Mutating an antibody Fv against glycine reductase

Target, glycine reductase: MRIILFFDQIQSGTGGKEGSNVELAVEKGGIGSYLMFEEYIKEIGGTVIATTYCSDNYFKDNEETVLSKMEGLVNKVKADILLCGPCFNYHNYAEMSSVLADYIQKKTECKPIVVCSEENADVIEKYKNDIVMVKMPKKGGTGLRESLKNMAKVIKKVHNNEKLAVEDNIYL

Starting Fv, with VH and VL each numbered sequentially: VH: QVQLVQSGAEVKKPGSSVKVSCKASGYTFTDHNMHWVRQAPGQGLEWIGVIDPKDGETAYNQKFKGRATITADKSTSTAYMELSSLRSEDTAVYYCARGDTEEGEFPFWLDVWGQGTLVTVSS VL: QIQLTQSPSSLSASVGDRVTITCSASSSVYRMYWYQQKPGKAPKAWIYKTSNLESGVPSRFSGSGSGTDYTLTISSLQPEDFATYYCQQAFDYPWTFGGGTKVEIK

Predicted starting complex, target first:
Amino acid sequence: MRIILFFDQIQSGTGGKEGSNVELAVEKGGIGSYLMFEEYIKEIGGTVIATTYCSDNYFKDNEETVLSKMEGLVNKVKADILLCGPCFNYHNYAEMSSVLADYIQKKTECKPIVVCSEENADVIEKYKNDIVMVKMPKKGGTGLRESLKNMAKVIKKVHNNEKLAVEDNIYL
Amino acid sequence: QVQLVQSGAEVKKPGSSVKVSCKASGYTFTDHNMHWVRQAPGQGLEWIGVIDPKDGETAYNQKFKGRATITADKSTSTAYMELSSLRSEDTAVYYCARGDTEEGEFPFWLDVWGQGTLVTVSS
Amino acid sequence: QIQLTQSPSSLSASVGDRVTITCSASSSVYRMYWYQQKPGKAPKAWIYKTSNLESGVPSRFSGSGSGTDYTLTISSLQPEDFATYYCQQAFDYPWTFGGGTKVEIK
């Protein structure tokens, strides 16, 4: 199972929340916060072939370019899964991830998954019926390890075209 | 200014229960988890558990599951920790501590601590 | 649960000395957190996310490490640095602390 990660400037470790203008970039393999969930990805037979990232500010100003380049990349490397997150409570990352996921799902055979916490209520309500959105702990919340294990299980189910339900800790 | 003010010291007999309170001020009580940590005399720190005050969801160190009960009262911005079936080895200072996270990150650490409550268990 | 082993358990050093405290985890913890505690006081938040100093922490303190092995370093020990330092992992519940390192000034 071939996975591409899509990170913001925080999860990639390339910038902070405010004032970052990190251009779209690609690194081989997993970087940044991938170390948090690497073992769970390996357990489901996944391989992170690349990590892509940009800041939310860069995406805002260059949306069409990012969408086009991400489409080209997932097709070129024949990615099975585009994992957008974990976004946690960062609204701008959840929003750009959802825009990207919706686009990639419509334009490619790659299956996107967005991962965010409940604070992103407006983004969740807009996209939950169109894209797979996996729950993460809210700010200060409990159960990070179990949520990351569940995220990996959902990735495997999505790859295998299995049905998802409330028991899979997705937004419905 | 953020403050956590705990109830006063208690002396208890083995087999009894204690309930320690932690009143929060200077922030929105439901925006942060509340943790409980204890420290036996001359010893290190031991995590007891956590509550999310927004919905009452809890997690416990298995060592204390069945004996520890953590609750929160949103109307008074107060968290409570009750420990039952007390033993002499439960003699410790009990701290409440606020969990902090930065937006977009997942750093769970304890940024503000209460002053501590000494609980002495002796026969 | 993830065990944290701090070393040394105590040390005595002179003003101006470089002090290094280690914290070893039984499995990878992604990041490490550090607290300072003075006698009779609650712990204070000191270093977060391995290497970031809390507001008001002197620049002579630093943190480093990855995976299972982490350090807190004091580049030039000062009299006000005598305290016990605890490492803590926040990757998995139960949250666990190291046994502490008591720093004493000669």

All structures and binding changes here were predicted by computer, not measured experimentally.

The first mutant, VH F106D, replaced a ring lying against target F88, P137 and L144. It outperformed the start in silico and became the baseline. Aspartate kept only the F88 contact, but the Fv shifted, and VH T30, N33 and H35 gained hydrogen bonds to target K138, K139 and G140. The smaller side chain probably let that loop settle against VH.

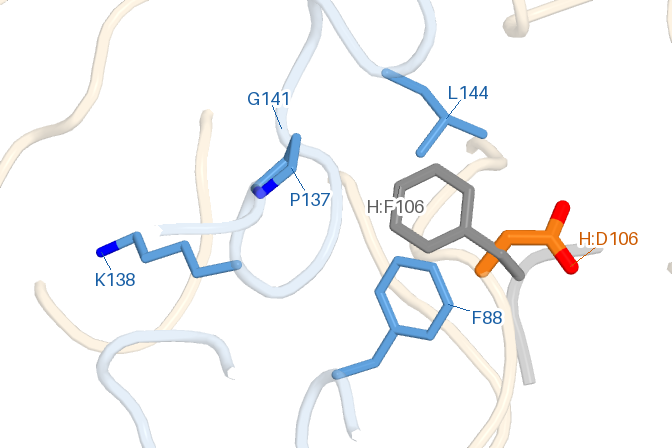
VH F106D (old side chain gray, new orange) is shown with target F88, P137 and L144 (blue). Here and below, any dashes link polar atoms that lie close in one sampled model; the text goes by what most predictions agree on, which may be fewer bonds.

VH N33F, T101D and D106Y changed residues that respectively hydrogen-bonded to target K139, grazed N89 and touched F88. The calculation disfavored the combination. Both rings lay along the target loop and the aspartate paired with K139, but the VH T30 and H35 hydrogen bonds disappeared, perhaps outweighing those gains.

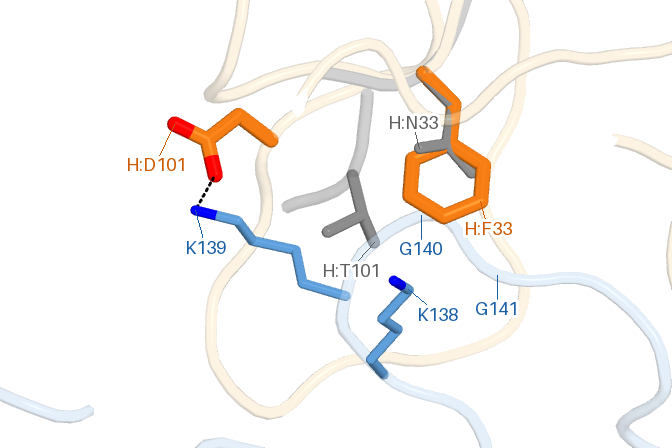
VH N33F and T101D appear beside target K138 through G141.

VH E102H and G104M altered a glutamate skimming target K17 and N89 and a glycine whose backbone bonded to Q11 and N89. This mutant underperformed badly in silico and could not be placed reliably. The turn may have lacked room for methionine.

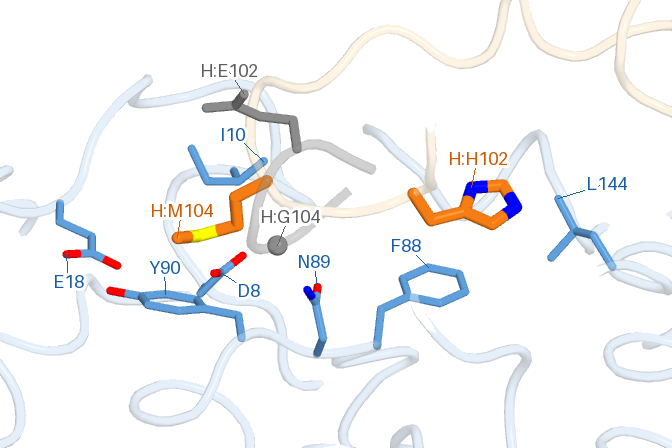
VH E102H and G104M are drawn with target I10, N89 and Y90.

VL F91H and Y93P replaced a ring against target L144 and R145 and a tyrosine with no consistent partner. The calculation strongly disfavored them. Histidine held R145 but lost L144, while proline only brushed G143. A more polar ring may have suited the leucine poorly, or proline may have distorted the VL loop.

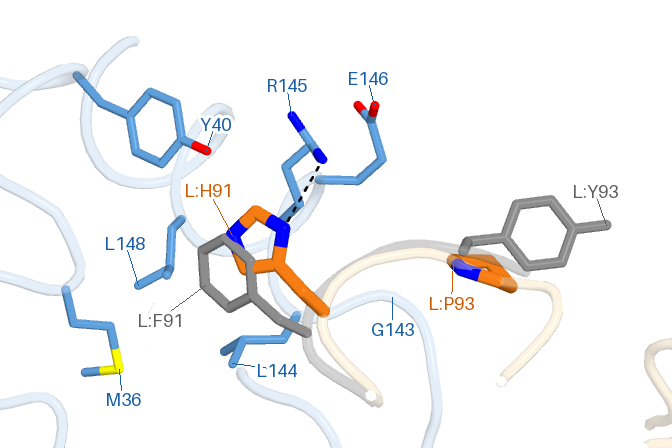
VL F91H and Y93P are shown near target G143, L144 and R145.

In VH P107L with VL W95H, the original proline touched target F88, P137 and K138 and bonded to G140, while the tryptophan covered G140 and T142. The pair underperformed by a wide margin in silico. Leucine merely grazed target L144, histidine found no steady partner, and the shifted Fv lost hydrogen bonds along K138 to G140. One or both original rings probably braced that loop.

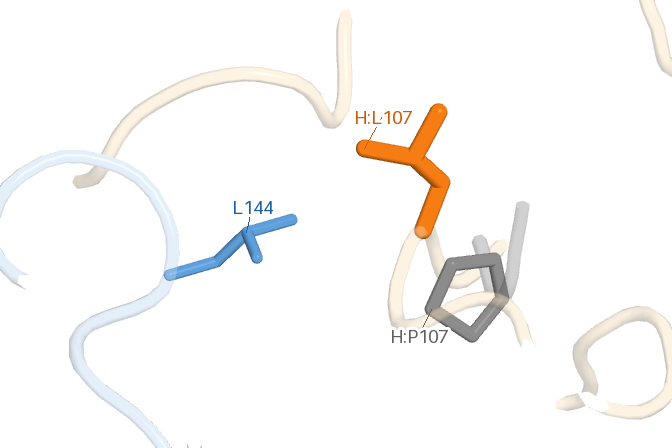
VH P107L appears with target L144.

VH G104S and D106F came with VL W95Q, at positions contacting target Q11 and N89, F88, and G140 and T142, respectively. The mutant was disfavored by the calculation. Serine kept the backbone bonds and phenylalanine regained target L144, but glutamine made no lasting contact. The hydrogen bonds gained with VH F106D vanished, suggesting a return toward the starting pose.

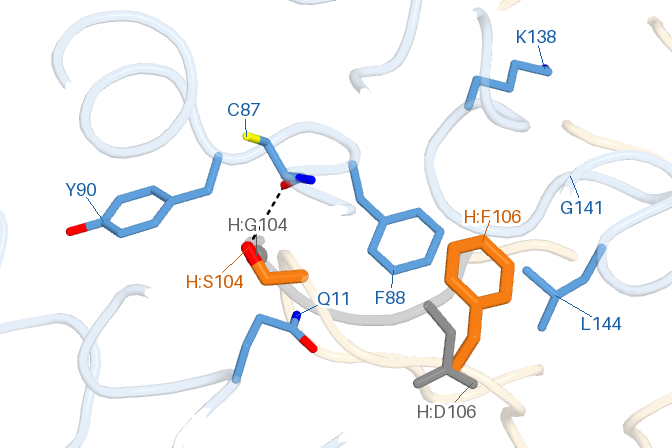
VH G104S and D106F are drawn with target Q11, F88, Y90 and L144.

VH N33F and VL F91L changed residues touching target K139 and G140, and L144 and R145, respectively. The calculation heavily disfavored the pair, leaving no dependable structure to explain why.

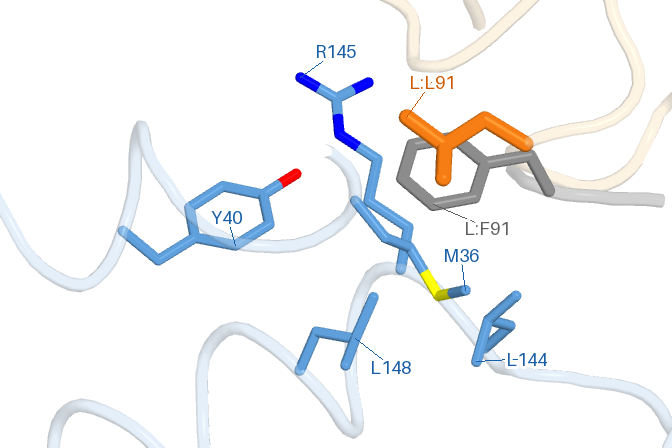
VL F91L is shown with target M36, L144 and R145.

VL F91L alone again replaced the ring against target L144 and R145. It greatly underperformed the baseline in silico. Leucine retained both contacts, although VH N33 lost its backbone bond to target K139. The local contacts did not explain so large a drop.

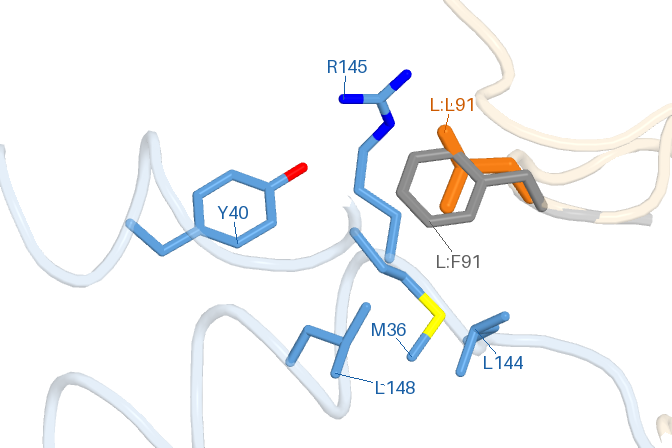
Target Y40, L144, R145 and L148 are drawn around VL F91L.

VH G99H and D106I with VL D92N altered a glycine grazing target K139 and G140, the aspartate on F88, and a salt bridge to R145. The calculation strongly disfavored this mutant and gave no trustworthy pose. Crowding the loop or removing two acids from a basic site could have been responsible.

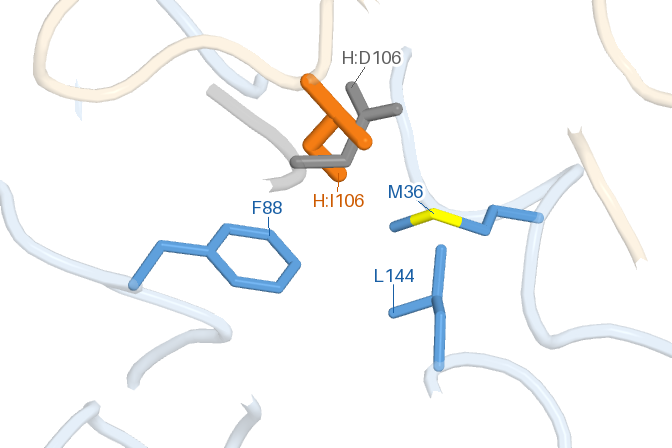
VH D106I appears near target M36, F88 and L144.

VH G99A and E102D, at positions lightly touching target K139 and G140, and K17 and N89, accompanied VL F91L beside L144 and R145. In silico the trio underperformed severely. Its placement was uncertain, but the leucine's earlier penalty may have persisted.

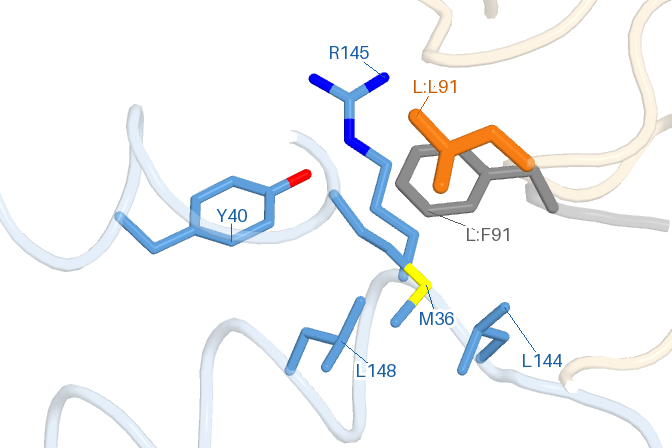
VL F91L is pictured beside target M36, Y40, L144 and R145.

VH F108S removed a ring on target P137, G141 and L144, alongside VL F91L at L144 and R145 and VL Y93D at an unengaged position. The calculation favored this mutant, and all three mutations entered the baseline. Serine had no stable contact, leucine kept its predecessor's partners, and aspartate hydrogen-bonded to the target G143 backbone. That bond, or the space freed around L144, may have offset the leucine's cost and a lost bond from VH P107 to target G140.

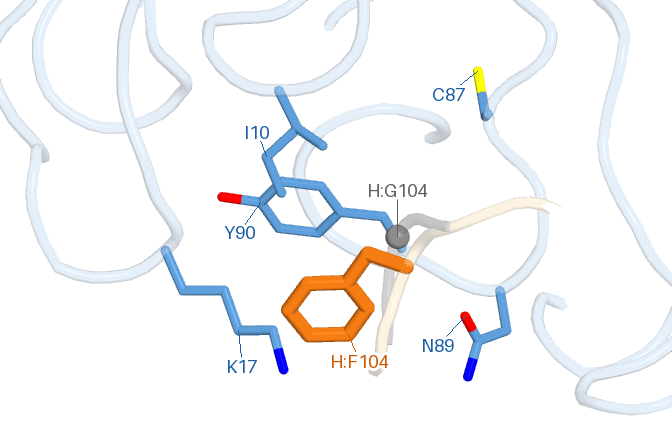

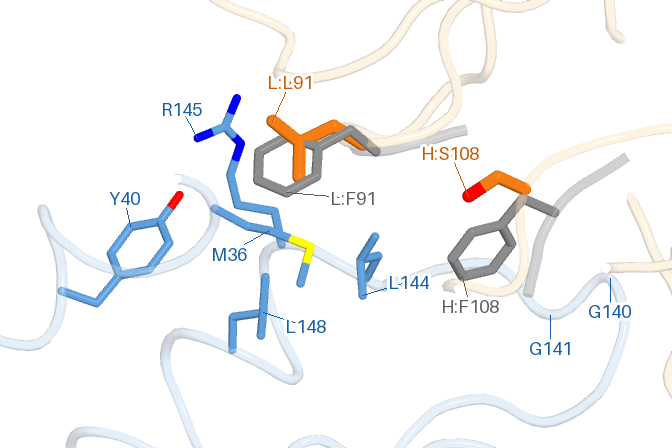

VL F91L and VH F108S are shown with target G141, L144 and R145.

Correction of order: the following mutant preceded the one just described, and its baseline carried only VH F106D. VH D52P and G104F with VL Y93F changed a salt bridge to target K138, the glycine bonded to Q11 and N89, and the unengaged tyrosine. It was strongly disfavored by the calculation. VH F104 kept its backbone bonds and reached target I10, K17 and Y90, but proline gave up the salt bridge and nearby hydrogen bonds broke. The weakened hold on target K138 was a likely cause.

VH E103L and G104R with VL A90Y replaced a salt bridge to target K17, the glycine bonded to Q11 and N89, and an alanine just reaching L144. They underperformed markedly in silico. Tyrosine rested on L144 and arginine on Y90, but the salt bridge and backbone bonds were gone, and the added packing apparently could not compensate.

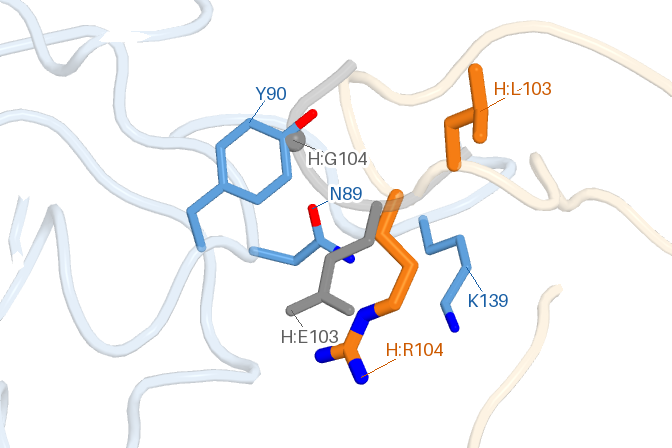
VH E103L and G104R appear with target N89, Y90 and K139.

VH N33F and G99A changed two residues bordering target K139 and G140. Together they outperformed the baseline in silico and were kept. Phenylalanine spanned target K138 to G141, alanine met G140, and VH D55 and D100 gained salt bridges to K138 and K139. Glycines leave backbone exposed, which plausibly suited a flat ring and a methyl group. Both mutations had appeared in disfavored mutants, so context probably mattered.

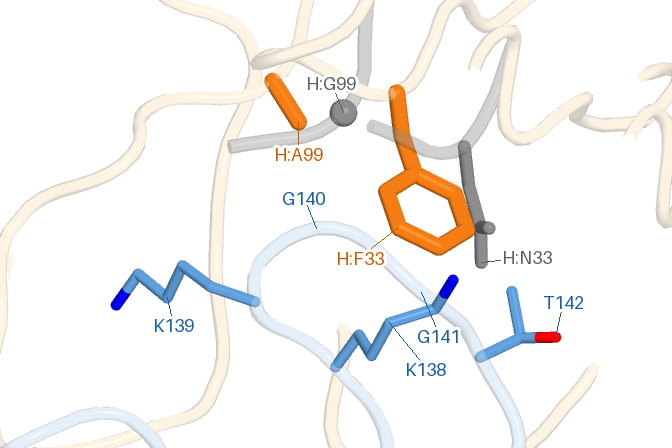
VH N33F and G99A are drawn along target K138 through T142.

VH E102R and G104I with VL L91V altered residues bonded through their backbones to target K139, N89 and R145, respectively. The calculation disfavored them. Arginine had no regular partner, isoleucine traded its hydrogen bond for packing, and valine lost target L144. Positive charge near K139 may also have helped break its salt bridge with VH D100.

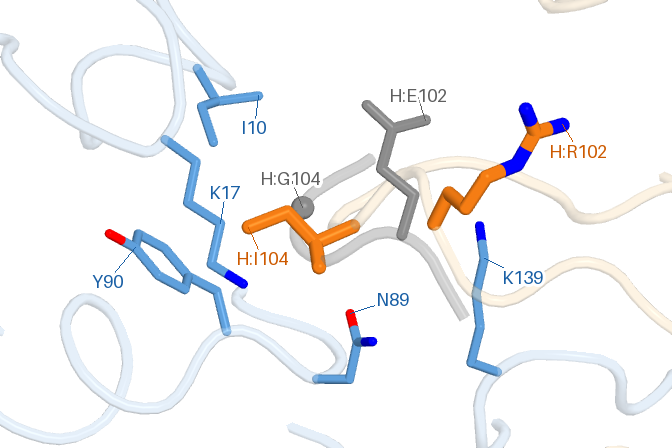
VH E102R and G104I are shown with target K17, N89, Y90 and K139.

VH D55N and VL D92R replaced acids paired with target K138 and R145. The mutant underperformed drastically in silico, with no reliable pose. Lost salt bridges and repulsion between arginines were plausible causes.

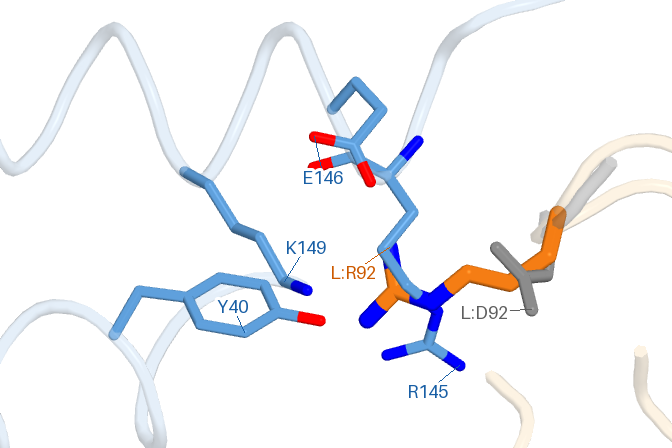
VL D92R appears beside target R145, E146 and K149.

The best design, which far outperformed the start in silico, carried VH N33F, G99A, F106D and F108S with VL F91L and Y93D: VH: QVQLVQSGAEVKKPGSSVKVSCKASGYTFTDHFMHWVRQAPGQGLEWIGVIDPKDGETAYNQKFKGRATITADKSTSTAYMELSSLRSEDTAVYYCARADTEEGEDPSWLDVWGQGTLVTVSS VL: QIQLTQSPSSLSASVGDRVTITCSASSSVYRMYWYQQKPGKAPKAWIYKTSNLESGVPSRFSGSGSGTDYTLTISSLQPEDFATYYCQQALDDPWTFGGGTKVEIK

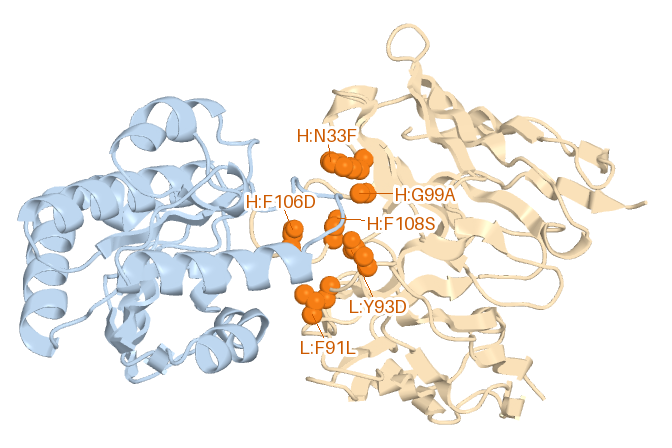
The final complex shows the target in pale blue, the Fv in pale orange and mutated side chains as orange spheres.

Overall, the predictions favored an acidic binder fitted around the target's K138 to R145 stretch. VH D52 and D55 paired with K138, VH D100 and D106 with K139, and VL D92 with R145. The glycine-rich middle suited rings at VH 33 and VL 95, a small residue at VH 99, and hydrogen bonds from VH H35 and VL D93. Nonpolar VH P107 and VL L91 covered target L144, VL Y30 covered L35 and M36, and VH G104 bonded to N89.

The predictions argued against removing those acids, enlarging VH G104, or replacing VH P107 or VL W95, although that evidence came mostly from combined mutations. VL F91L was favored only together with VH F108S and VL Y93D.